# Designing a nanobody against a DUF1659 protein

The target was a DUF1659 domain-containing protein from Eubacteriales, possibly a single domain of it.

Target sequence: MVLESREFPSALQLVYDMGTDGDGKKITRRRSYSNVKPDAVDQDLYDVAITLIGLQTNVANQILVNEKTELVNV

Starting nanobody, numbered sequentially along the chain: QVQLQESGGGLVQAGGSLRLSCAASGSTSGIQVMGWYRQAPGKEREFVAGIESDDETNYADSVKGRFTISRDNDTVYLQMNSLKPEDTAVYYCAAVVLGFTGSPPFSLYWGQGTQVTVSS

Predicted complex (target, then binder):
């Protein structure tokens, strides 16, 4: 029996600063871009994140990559 | 591969309106966001408006209330009202598309641009 790692599609997530509400509290918004191939290179993902940020006017606080891996005995 | 075809530019008097179109063709199912940039002579290209695949819209502050972005299938429109001489620029359509092979994970496509000239 051999343990295998099976990678799922990743998601690129951008967390935006949306300013403050009427009480002065910070508002954030997360945009998620799914179906990213799991072997995508981090530098390429960062570069596209900068492009996506440039298609809107809010400032991004975080650039996140969500990855999921299944562990299976085969 | 995605191709972007812009149309609808022209000359208009201040206070007038124009409607730009951007038709996407090719492998369009992977489009994540489409939008418009503009570049005036001697200036850097600037974001104007964008529309996400779920129809959420974003606008530059300089055009809010005057411009409206919308989408019909793979064609994106920019309705430009109350035009000012400061809106004079070449307007470029852009699309960010999920990469077919995952390397790069996304691709950015640009149209050739359409001239908008607003006379005072």
């Amino acid at each position: 029996m051999v343990l295998e790692s099976r990678e799922f599609p990743s998601a690129l997530q951008l967390v935006y600063d949306m300013g403050t509400d009427g009480d002065g509290k910070k508002i954030t918004r997360r945009r998620s871009y799914s179906n990213v191939k799991p072997d995508a290179v981090d530098q390429d993902l960062y570069d596209v994140a900068i492009t996506l940020i440039g298609l809107q006017t809010n400032v991004a606080n975080q650039i996140l990559v969500n990855e999921k891996t299944e562990l299976v005995n085969v | 591969q995605v191709q972007l075809q812009e149309s609808g530019g022209g000359l208009v008097q201040a206070g007038g309106s124009l409607r730009l179109s951007c038709a996407a063709s090719g492998s369009t199912s992977g489009i994540q966001v489409m939008g418009w940039y503009r570049q005036a002579p001697g200036k850097e290209r600037e974001f104007v408006a964008g529309i996400e695949s779920d129809d959420e819209t974003n606008y530059a502050d300089s055009v809010k209330g005057r411009f409206t972005i919308s989408r019909d299938n793979d064609t994106v429109y920019l309705q430009m009202n109350s035009l000012k001489p400061e809106d004079t620029a070449v307007y470029y359509c852009a699309a960010v598309v999920l990469g077919f092979t995952g390397s790069p994970p996304f691709s950015l496509y640009w149209g050739q641009g359409t001239q908008v000239t607003v006379s005072s």

All structures and binding outcomes described here were predicted by computation, not measured.

1. The first design put proline in place of the nanobody's Tyr59, in CDR2, and leucine in place of Phe100, in CDR3. Predicted affinity was higher than for the starting sequence. Position 59 only grazed the target's Thr57 before and after, and position 100 stayed in equally faint contact with the target's Lys37, so the contacts did not explain the gain. This design became the incumbent, carrying both replacements forward.

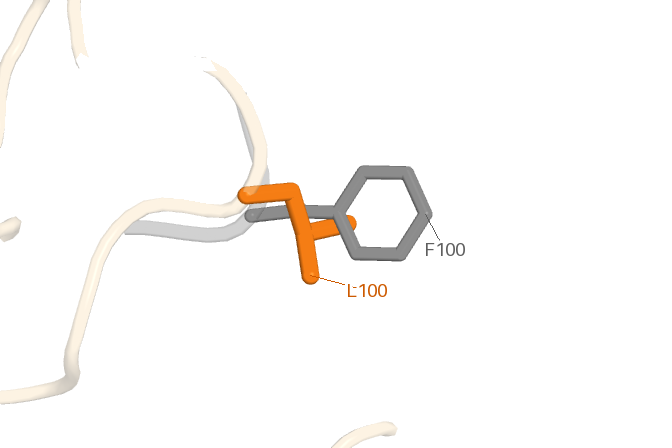
Leucine in place of Phe100, with no target residue near enough to draw; close-ups show old side chains in gray, new ones in orange and target residues in blue. These views use one predicted model apiece and draw its polar contacts as dashes; the text follows the consensus of the predictions, so the two can differ.

2. With arginine in place of Gly102 and tryptophan in place of Phe106, both in CDR3, predicted affinity was lower than the incumbent's. Gly102 had brushed the target's Lys37 and Ala40, while Phe106 had nestled against its Tyr33, Val36 and Val48. The new complex could not be modelled reliably. A larger ring may have crowded that hydrophobic patch, or arginine may have been unwelcome near a lysine.

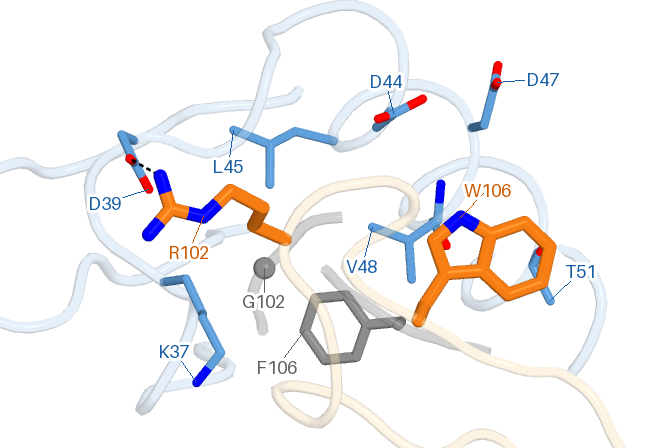
Tryptophan in place of Phe106 and arginine in place of Gly102, with target residues including Lys37, Asp44, Leu45 and Val48.

3. Valine in place of Glu52 and lysine in place of Glu56, both in CDR2, left predicted affinity far lower. Glu52 had formed a salt bridge with the target's Arg31 and a hydrogen bond with its Tyr33, and Glu56 had paired with the target's Arg29 and Arg31. No dependable binding arrangement emerged. Valine can make neither polar interaction and lysine reverses the charge, so the loop probably lost its attraction to the arginines.

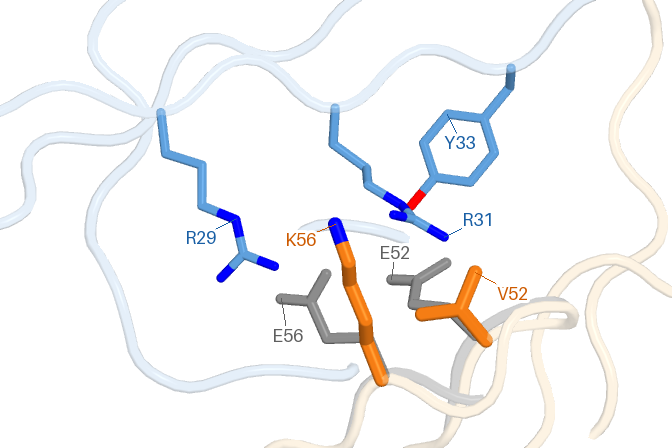
Valine in place of Glu52 and lysine in place of Glu56, laid onto the earlier pose beside the target's Arg29, Arg31 and Tyr33.

4. The next design had methionine in place of Val33, in CDR1, and tryptophan in place of Phe106. Its predicted affinity was much lower. Val33 had rested against the target's Tyr33, Leu52 and Leu55, and Phe106 against an adjoining hydrophobic patch. Both replacements added bulk, which may have spoiled the fit, though the resulting model was too uncertain to tell. Tryptophan at 106 had now featured in both this loss and an earlier one, but never alone.

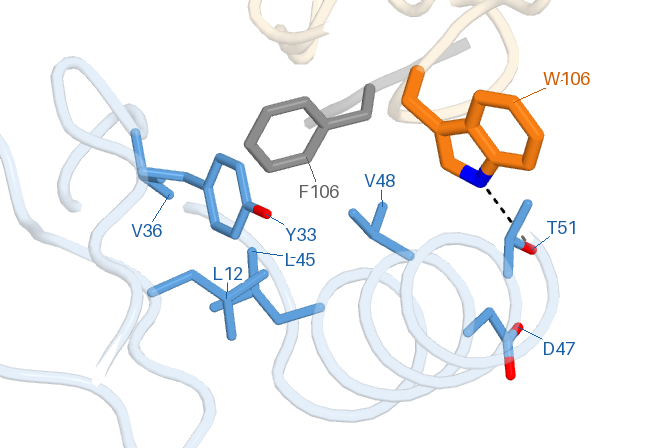
Tryptophan in place of Phe106, with target residues including Tyr33, Val36, Leu45 and Val48.

5. Tyrosine in place of Glu52 and aspartate in place of Glu56 gave lower predicted affinity. Both glutamates had made salt bridges to the target's Arg31, with Glu56 also reaching Arg29, and the variant had no clear placement on the target. Tyrosine removed one negative charge. Aspartate kept the other on a shorter side chain, which may not have reached as well.

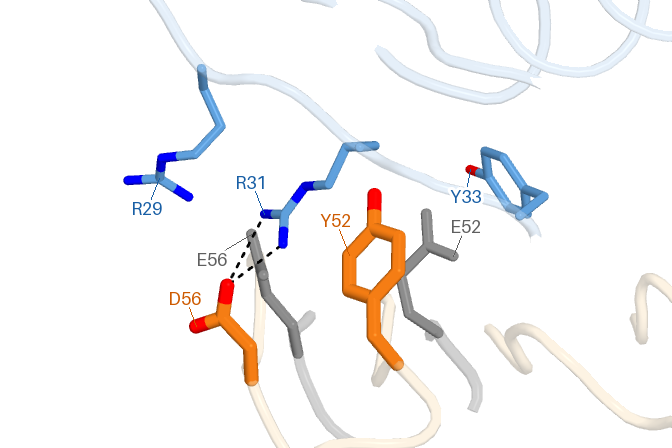
Tyrosine in place of Glu52 and aspartate in place of Glu56, near the target's Arg29, Arg31 and Tyr33.

6. In CDR3, leucine went in place of Gly99 and tryptophan in place of Leu100. Predicted affinity was far higher. Leu100 had only skimmed the target's Lys37, but Trp100 settled among the target's Leu12, Tyr33, Asn35, Val36, Lys37, Leu45 and Val48 and hydrogen-bonded to the backbone of Asn35. Tryptophan suits such a pocket, with a broad ring for nonpolar surfaces and an NH for a backbone carbonyl. Leu99 gained just a light touch on Lys37, so tryptophan was the likelier contributor, although it was not tested alone.

The nanobody also shifted. Its Asn58 gained hydrogen bonds to the target's Gln56 and Asn58, and its Leu98 met the target's Tyr33. Meanwhile its Val33 and Phe47 left the target's Leu55, and its Tyr37 lost a hydrogen bond to the backbone of the target's Gly54. This design became the incumbent, and both replacements were carried forward.

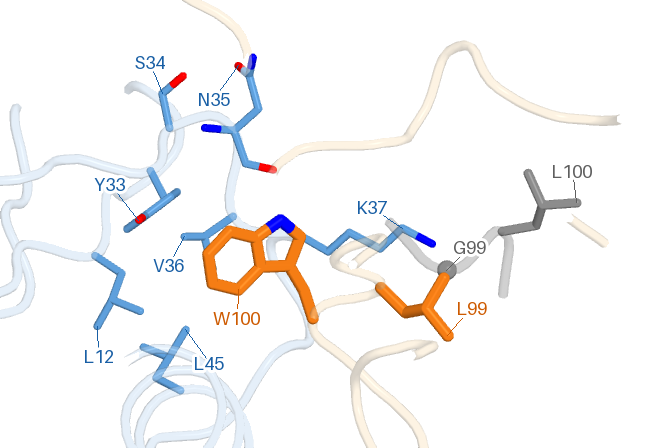
Tryptophan in place of Leu100 and leucine in place of Gly99, with the old binder laid onto the new pose and target residues including Leu12, Tyr33, Asn35, Val36 and Leu45.

7. Predicted affinity with tyrosine in place of Thr57, in CDR2, and glutamate in place of Leu99 was far lower than the new incumbent's. Thr57 had grazed the target's Arg29, whereas Tyr57 lay against its Arg31 and Gln56. Glu99 made no lasting contact. The nanobody's Asp55 picked up salt bridges to both arginines, but Asp54 lost its bridge to Arg31, Glu56 lost its bridge to Arg29, and Glu52 no longer nestled against Arg31. The bulky ring may have forced a less favorable pairing of charges.

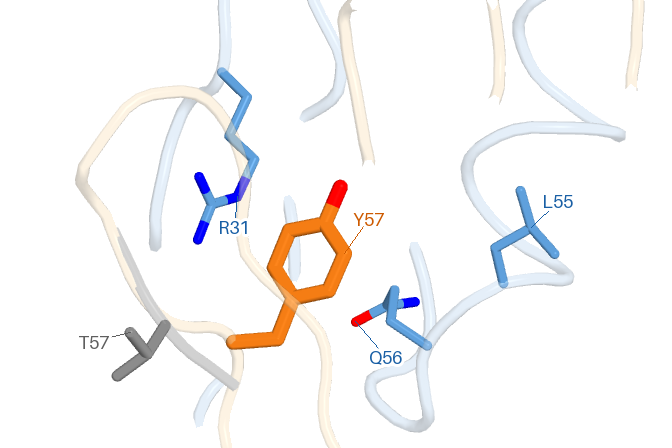
Tyrosine in place of Thr57, with the old binder laid onto the new pose beside the target's Arg31, Leu55 and Gln56.

8. A design with glycine in place of Glu56 and asparagine in place of Gly102 had lower predicted affinity. Glycine gave up the salt bridges to the target's Arg29 and Arg31, while position 102 remained only just in touch with the target's Asp44. The backbone of the nanobody's Thr57 gained a hydrogen bond to Arg29, and its Leu98 lost contact with the target's Leu52. The missing charge seemed the most likely cost.

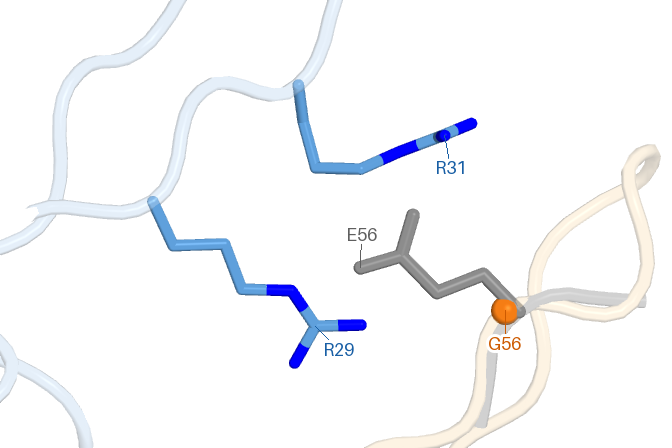
Glycine in place of Glu56, beside the target's Arg29 and Arg31.

9. When aspartate stood in place of Ser53, in CDR2, and arginine in place of Trp100, predicted affinity was much lower. Asp53 made a salt bridge to the target's Arg31 where serine had made no stable contact. Arg100, however, stayed out of the tryptophan's pocket and merely brushed the target's Lys37. The nanobody shifted, regaining hydrophobic contacts through its Val33 but losing hydrogen bonds from its Tyr37 and Asn58. An extra salt bridge apparently could not make up for an empty pocket.

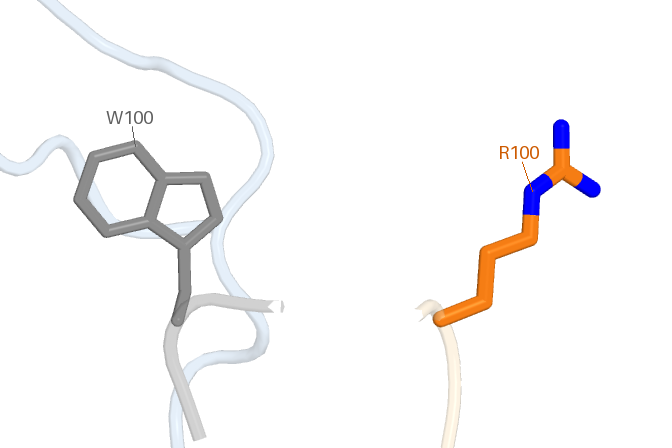
Arginine in place of Trp100, with the old binder laid onto the new pose and no target residue near enough to draw.

10. Tyrosine in place of Glu52, together with aspartate in place of Ser53, made predicted affinity lower. Tyr52 still leaned on the target's Arg31, but the salt bridge was gone, as was the hydrogen bond to the target's Tyr33. This time Asp53 made only glancing contact with Arg31. The loop's net charge was unchanged, which suggested that the position of the acid mattered too.

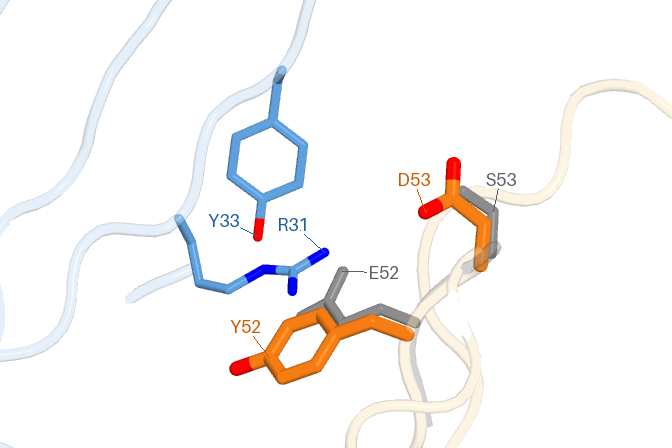
Tyrosine in place of Glu52 and aspartate in place of Ser53, beside the target's Arg31 and Tyr33.

11. This design carried glycine in place of Thr57 and glutamate in place of Phe106, and predicted affinity was far lower. In the incumbent, Phe106 lay along a target helix at Val48 and Thr51. Glutamate kept only the Val48 contact, putting a charge against a nonpolar side chain. Gly57 lost threonine's faint contact with the target's Arg29, and the neighboring Glu56 lost its salt bridges, perhaps because glycine loosened the loop. Either replacement could have been costly.

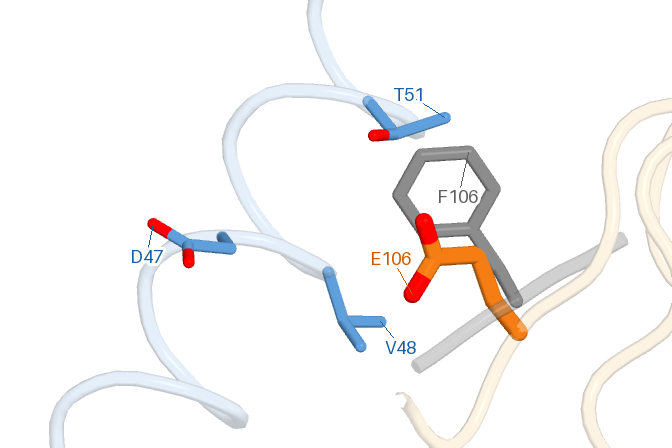
Glutamate in place of Phe106, beside the target's Asp47, Val48 and Thr51.

12. Glutamine in place of Asp54, in CDR2, and tyrosine in place of Trp100 resulted in much lower predicted affinity. Asp54 had formed a salt bridge with the target's Arg31, which neutral glutamine cannot do. Tyrosine is aromatic, but its smaller ring might neither fill the pocket nor reproduce the hydrogen bond to the target's Asn35 backbone. The complex was too poorly defined to check either idea.

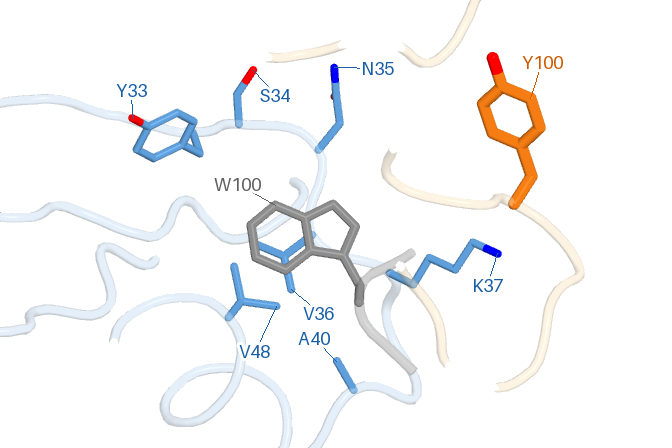
Tyrosine in place of Trp100, laid onto the earlier pose among target residues including Tyr33, Asn35, Val36 and Val48.

13. With tyrosine in place of Glu52 and glycine in place of Trp100, predicted affinity came out far lower. The design removed the acid that engaged the target's Arg31 and Tyr33, along with the whole side chain that filled the pocket, and no credible docking was found. Earlier designs with Tyr52 had suffered less, hinting that the loss of tryptophan added to the damage.

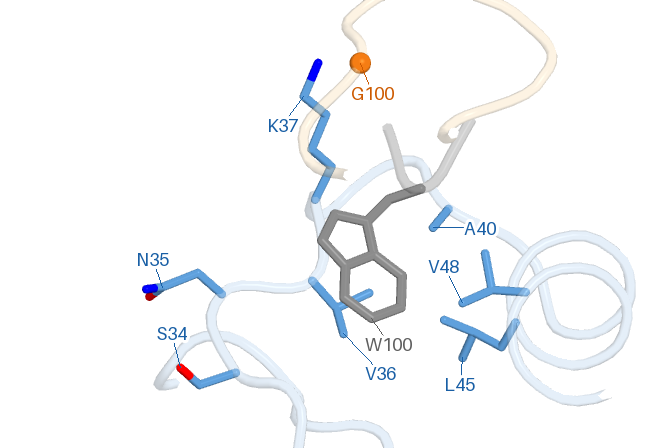
Glycine in place of Trp100, laid onto the earlier pose near target residues including Asn35, Val36, Leu45 and Val48.

14. Valine went in place of Glu56 and glycine in place of Pro105, in CDR3, and predicted affinity was much lower. Glu56 had bridged the target's arginines, and Pro105 had sat against the target's helix at Asp44, Asp47 and Val48. Where the variant would sit was unclear. Besides the lost charge, exchanging rigid proline for flexible glycine removed a contact surface and may have let CDR3 lose its shape.

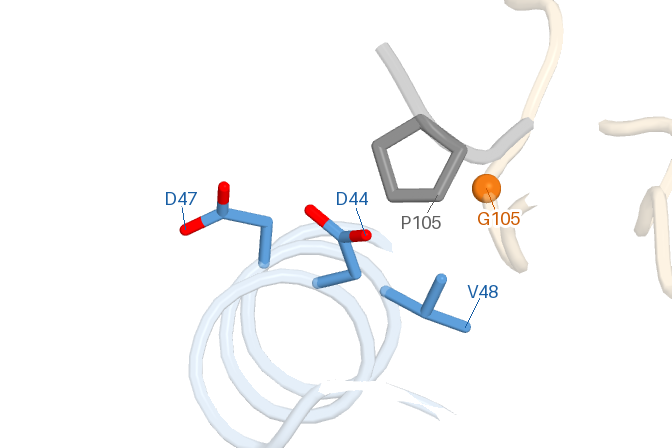
Glycine in place of Pro105, beside the target's Asp44, Asp47 and Val48.

15. For lysine in place of Leu98 and tyrosine in place of Leu99, both in CDR3, predicted affinity was far lower. Leu98 had been tucked against the target's Tyr33, Val48 and Leu52. Lysine instead lay against the target's Asn35 and hydrogen-bonded to the backbone of its Ser34, as might be expected of a charge avoiding a greasy site. Tyr99 lost leucine's slight contact with the target's Lys37. The nanobody also moved, and its Glu52 lost the salt bridge to the target's Arg31.

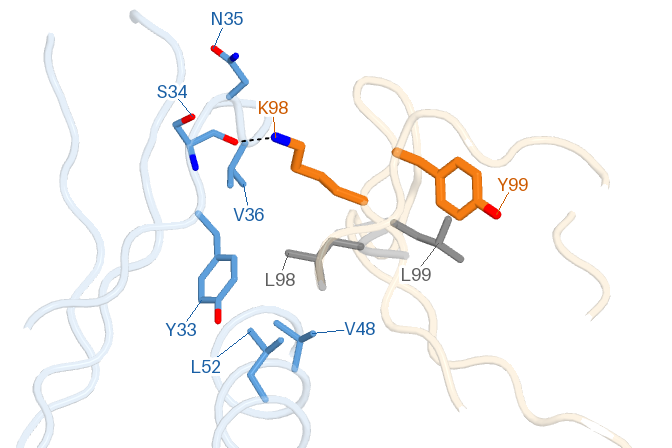
Lysine in place of Leu98 and tyrosine in place of Leu99, with target residues including Tyr33, Ser34, Asn35, Val48 and Leu52.

16. Pairing tyrosine in place of Glu52 with arginine in place of Trp100 gave far lower predicted affinity. Glu52's salt bridge to the target's Arg31 and Trp100's fit in the pocket were both forfeited, and the modelling produced no trustworthy complex. Arginine is large, but its charged tip was probably a poor match for a pocket lined with leucines and valines and bordered by the target's Lys37.

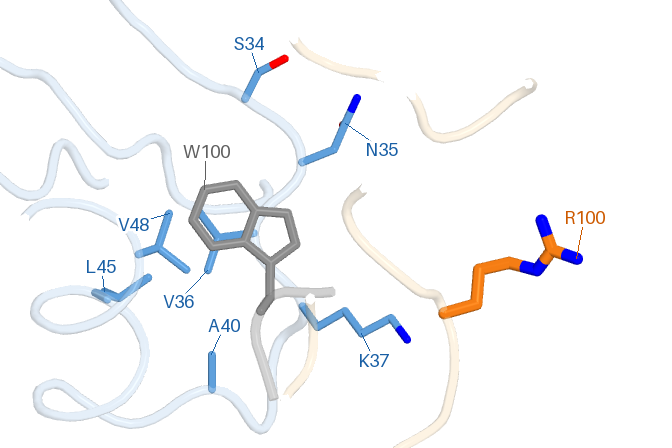
Arginine in place of Trp100, laid onto the earlier pose near target residues including Asn35, Val36, Lys37 and Leu45.

17. Isoleucine in place of Asp54 and glutamate in place of Trp100 left predicted affinity much lower. Isoleucine could not keep the salt bridge to the target's Arg31. Glutamate might in principle have paired with the target's Lys37, but it offered little to the nonpolar residues that had surrounded tryptophan. With no reliable structure for the variant, these explanations remained inferences.

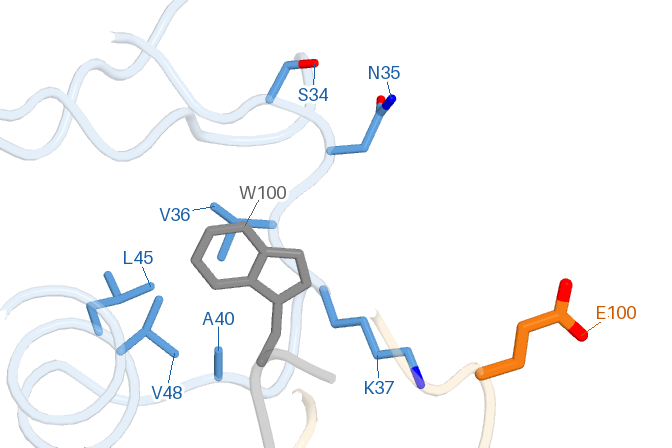
Glutamate in place of Trp100, laid onto the earlier pose near target residues including Val36, Lys37, Leu45 and Val48.

18. Another design put tyrosine in place of Glu52 and methionine in place of Leu108, in CDR3. Predicted affinity was lower. Methionine preserved leucine's contact with the target's Leu55. Tyr52 again rested on the target's Arg31 without glutamate's salt bridge or its hydrogen bond to the target's Tyr33, which made position 52 the more likely source of the loss.

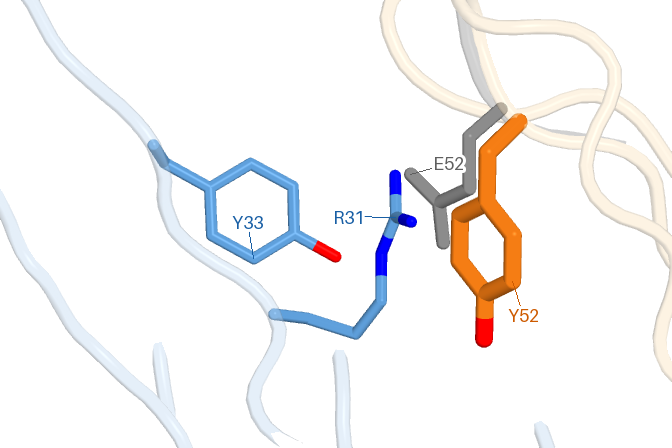
Tyrosine in place of Glu52, beside the target's Arg31 and Tyr33.

19. With glutamate in place of Gln32, in CDR1, and leucine in place of Trp100, predicted affinity was far lower. Gln32 had lain against the target's Tyr33, and Trp100 had filled the pocket beside it. The variant's position on the target was unresolved. Leucine at 100 had stayed outside the pocket in the earlier incumbent, suggesting that hydrophobicity alone was not enough, though the new charge at 32 may also have hurt.

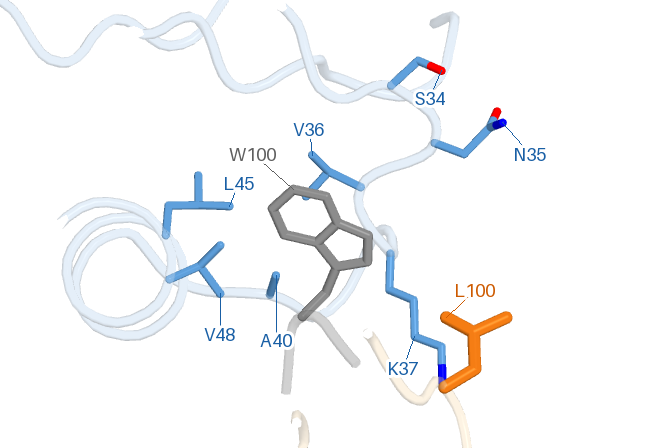
Leucine in place of Trp100, laid onto the earlier pose near target residues including Asn35, Val36, Leu45 and Val48.

The best design overall was design 6, with proline in place of Tyr59, leucine in place of Gly99 and tryptophan in place of the original Phe100. Its predicted affinity was far higher than the starting nanobody's, and its interface was modelled with moderate confidence.

Final sequence: QVQLQESGGGLVQAGGSLRLSCAASGSTSGIQVMGWYRQAPGKEREFVAGIESDDETNPADSVKGRFTISRDNDTVYLQMNSLKPEDTAVYYCAAVVLLWTGSPPFSLYWGQGTQVTVSS

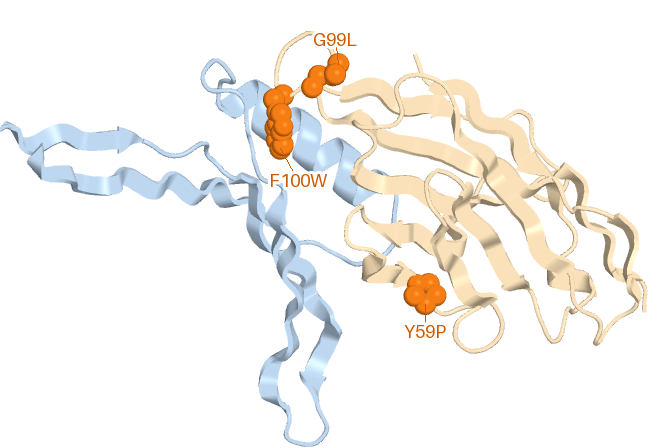
The whole final complex, with the target in pale blue, the nanobody in pale orange and side chains that differ from the start as orange spheres.

Every design changed two residues at once, so the lessons for single positions are inferences. Above all, the predictions favored tryptophan at nanobody position 100, filling the pocket around the target's Leu12, Tyr33, Val36, Leu45 and Val48 and hydrogen-bonding to the backbone of Asn35. Every design that exchanged it for something smaller or charged had far lower predicted affinity. Around it, they favored nonpolar side chains along the target's helix: the nanobody's Leu98, Pro105, Phe106 and Leu108.

The target's Arg29 and Arg31 appeared to call for well-placed acids, supplied by the nanobody's Glu52, Asp54 and Glu56. The nanobody's Tyr37, Phe47 and Asn58 held the target's stretch from Leu55 to Asn58, but were never varied. The predictions favored keeping the CDR2 acids where they were, and avoiding charges at 98, 100 and 106, a bulky ring at 57, and glycine at 57 or 105.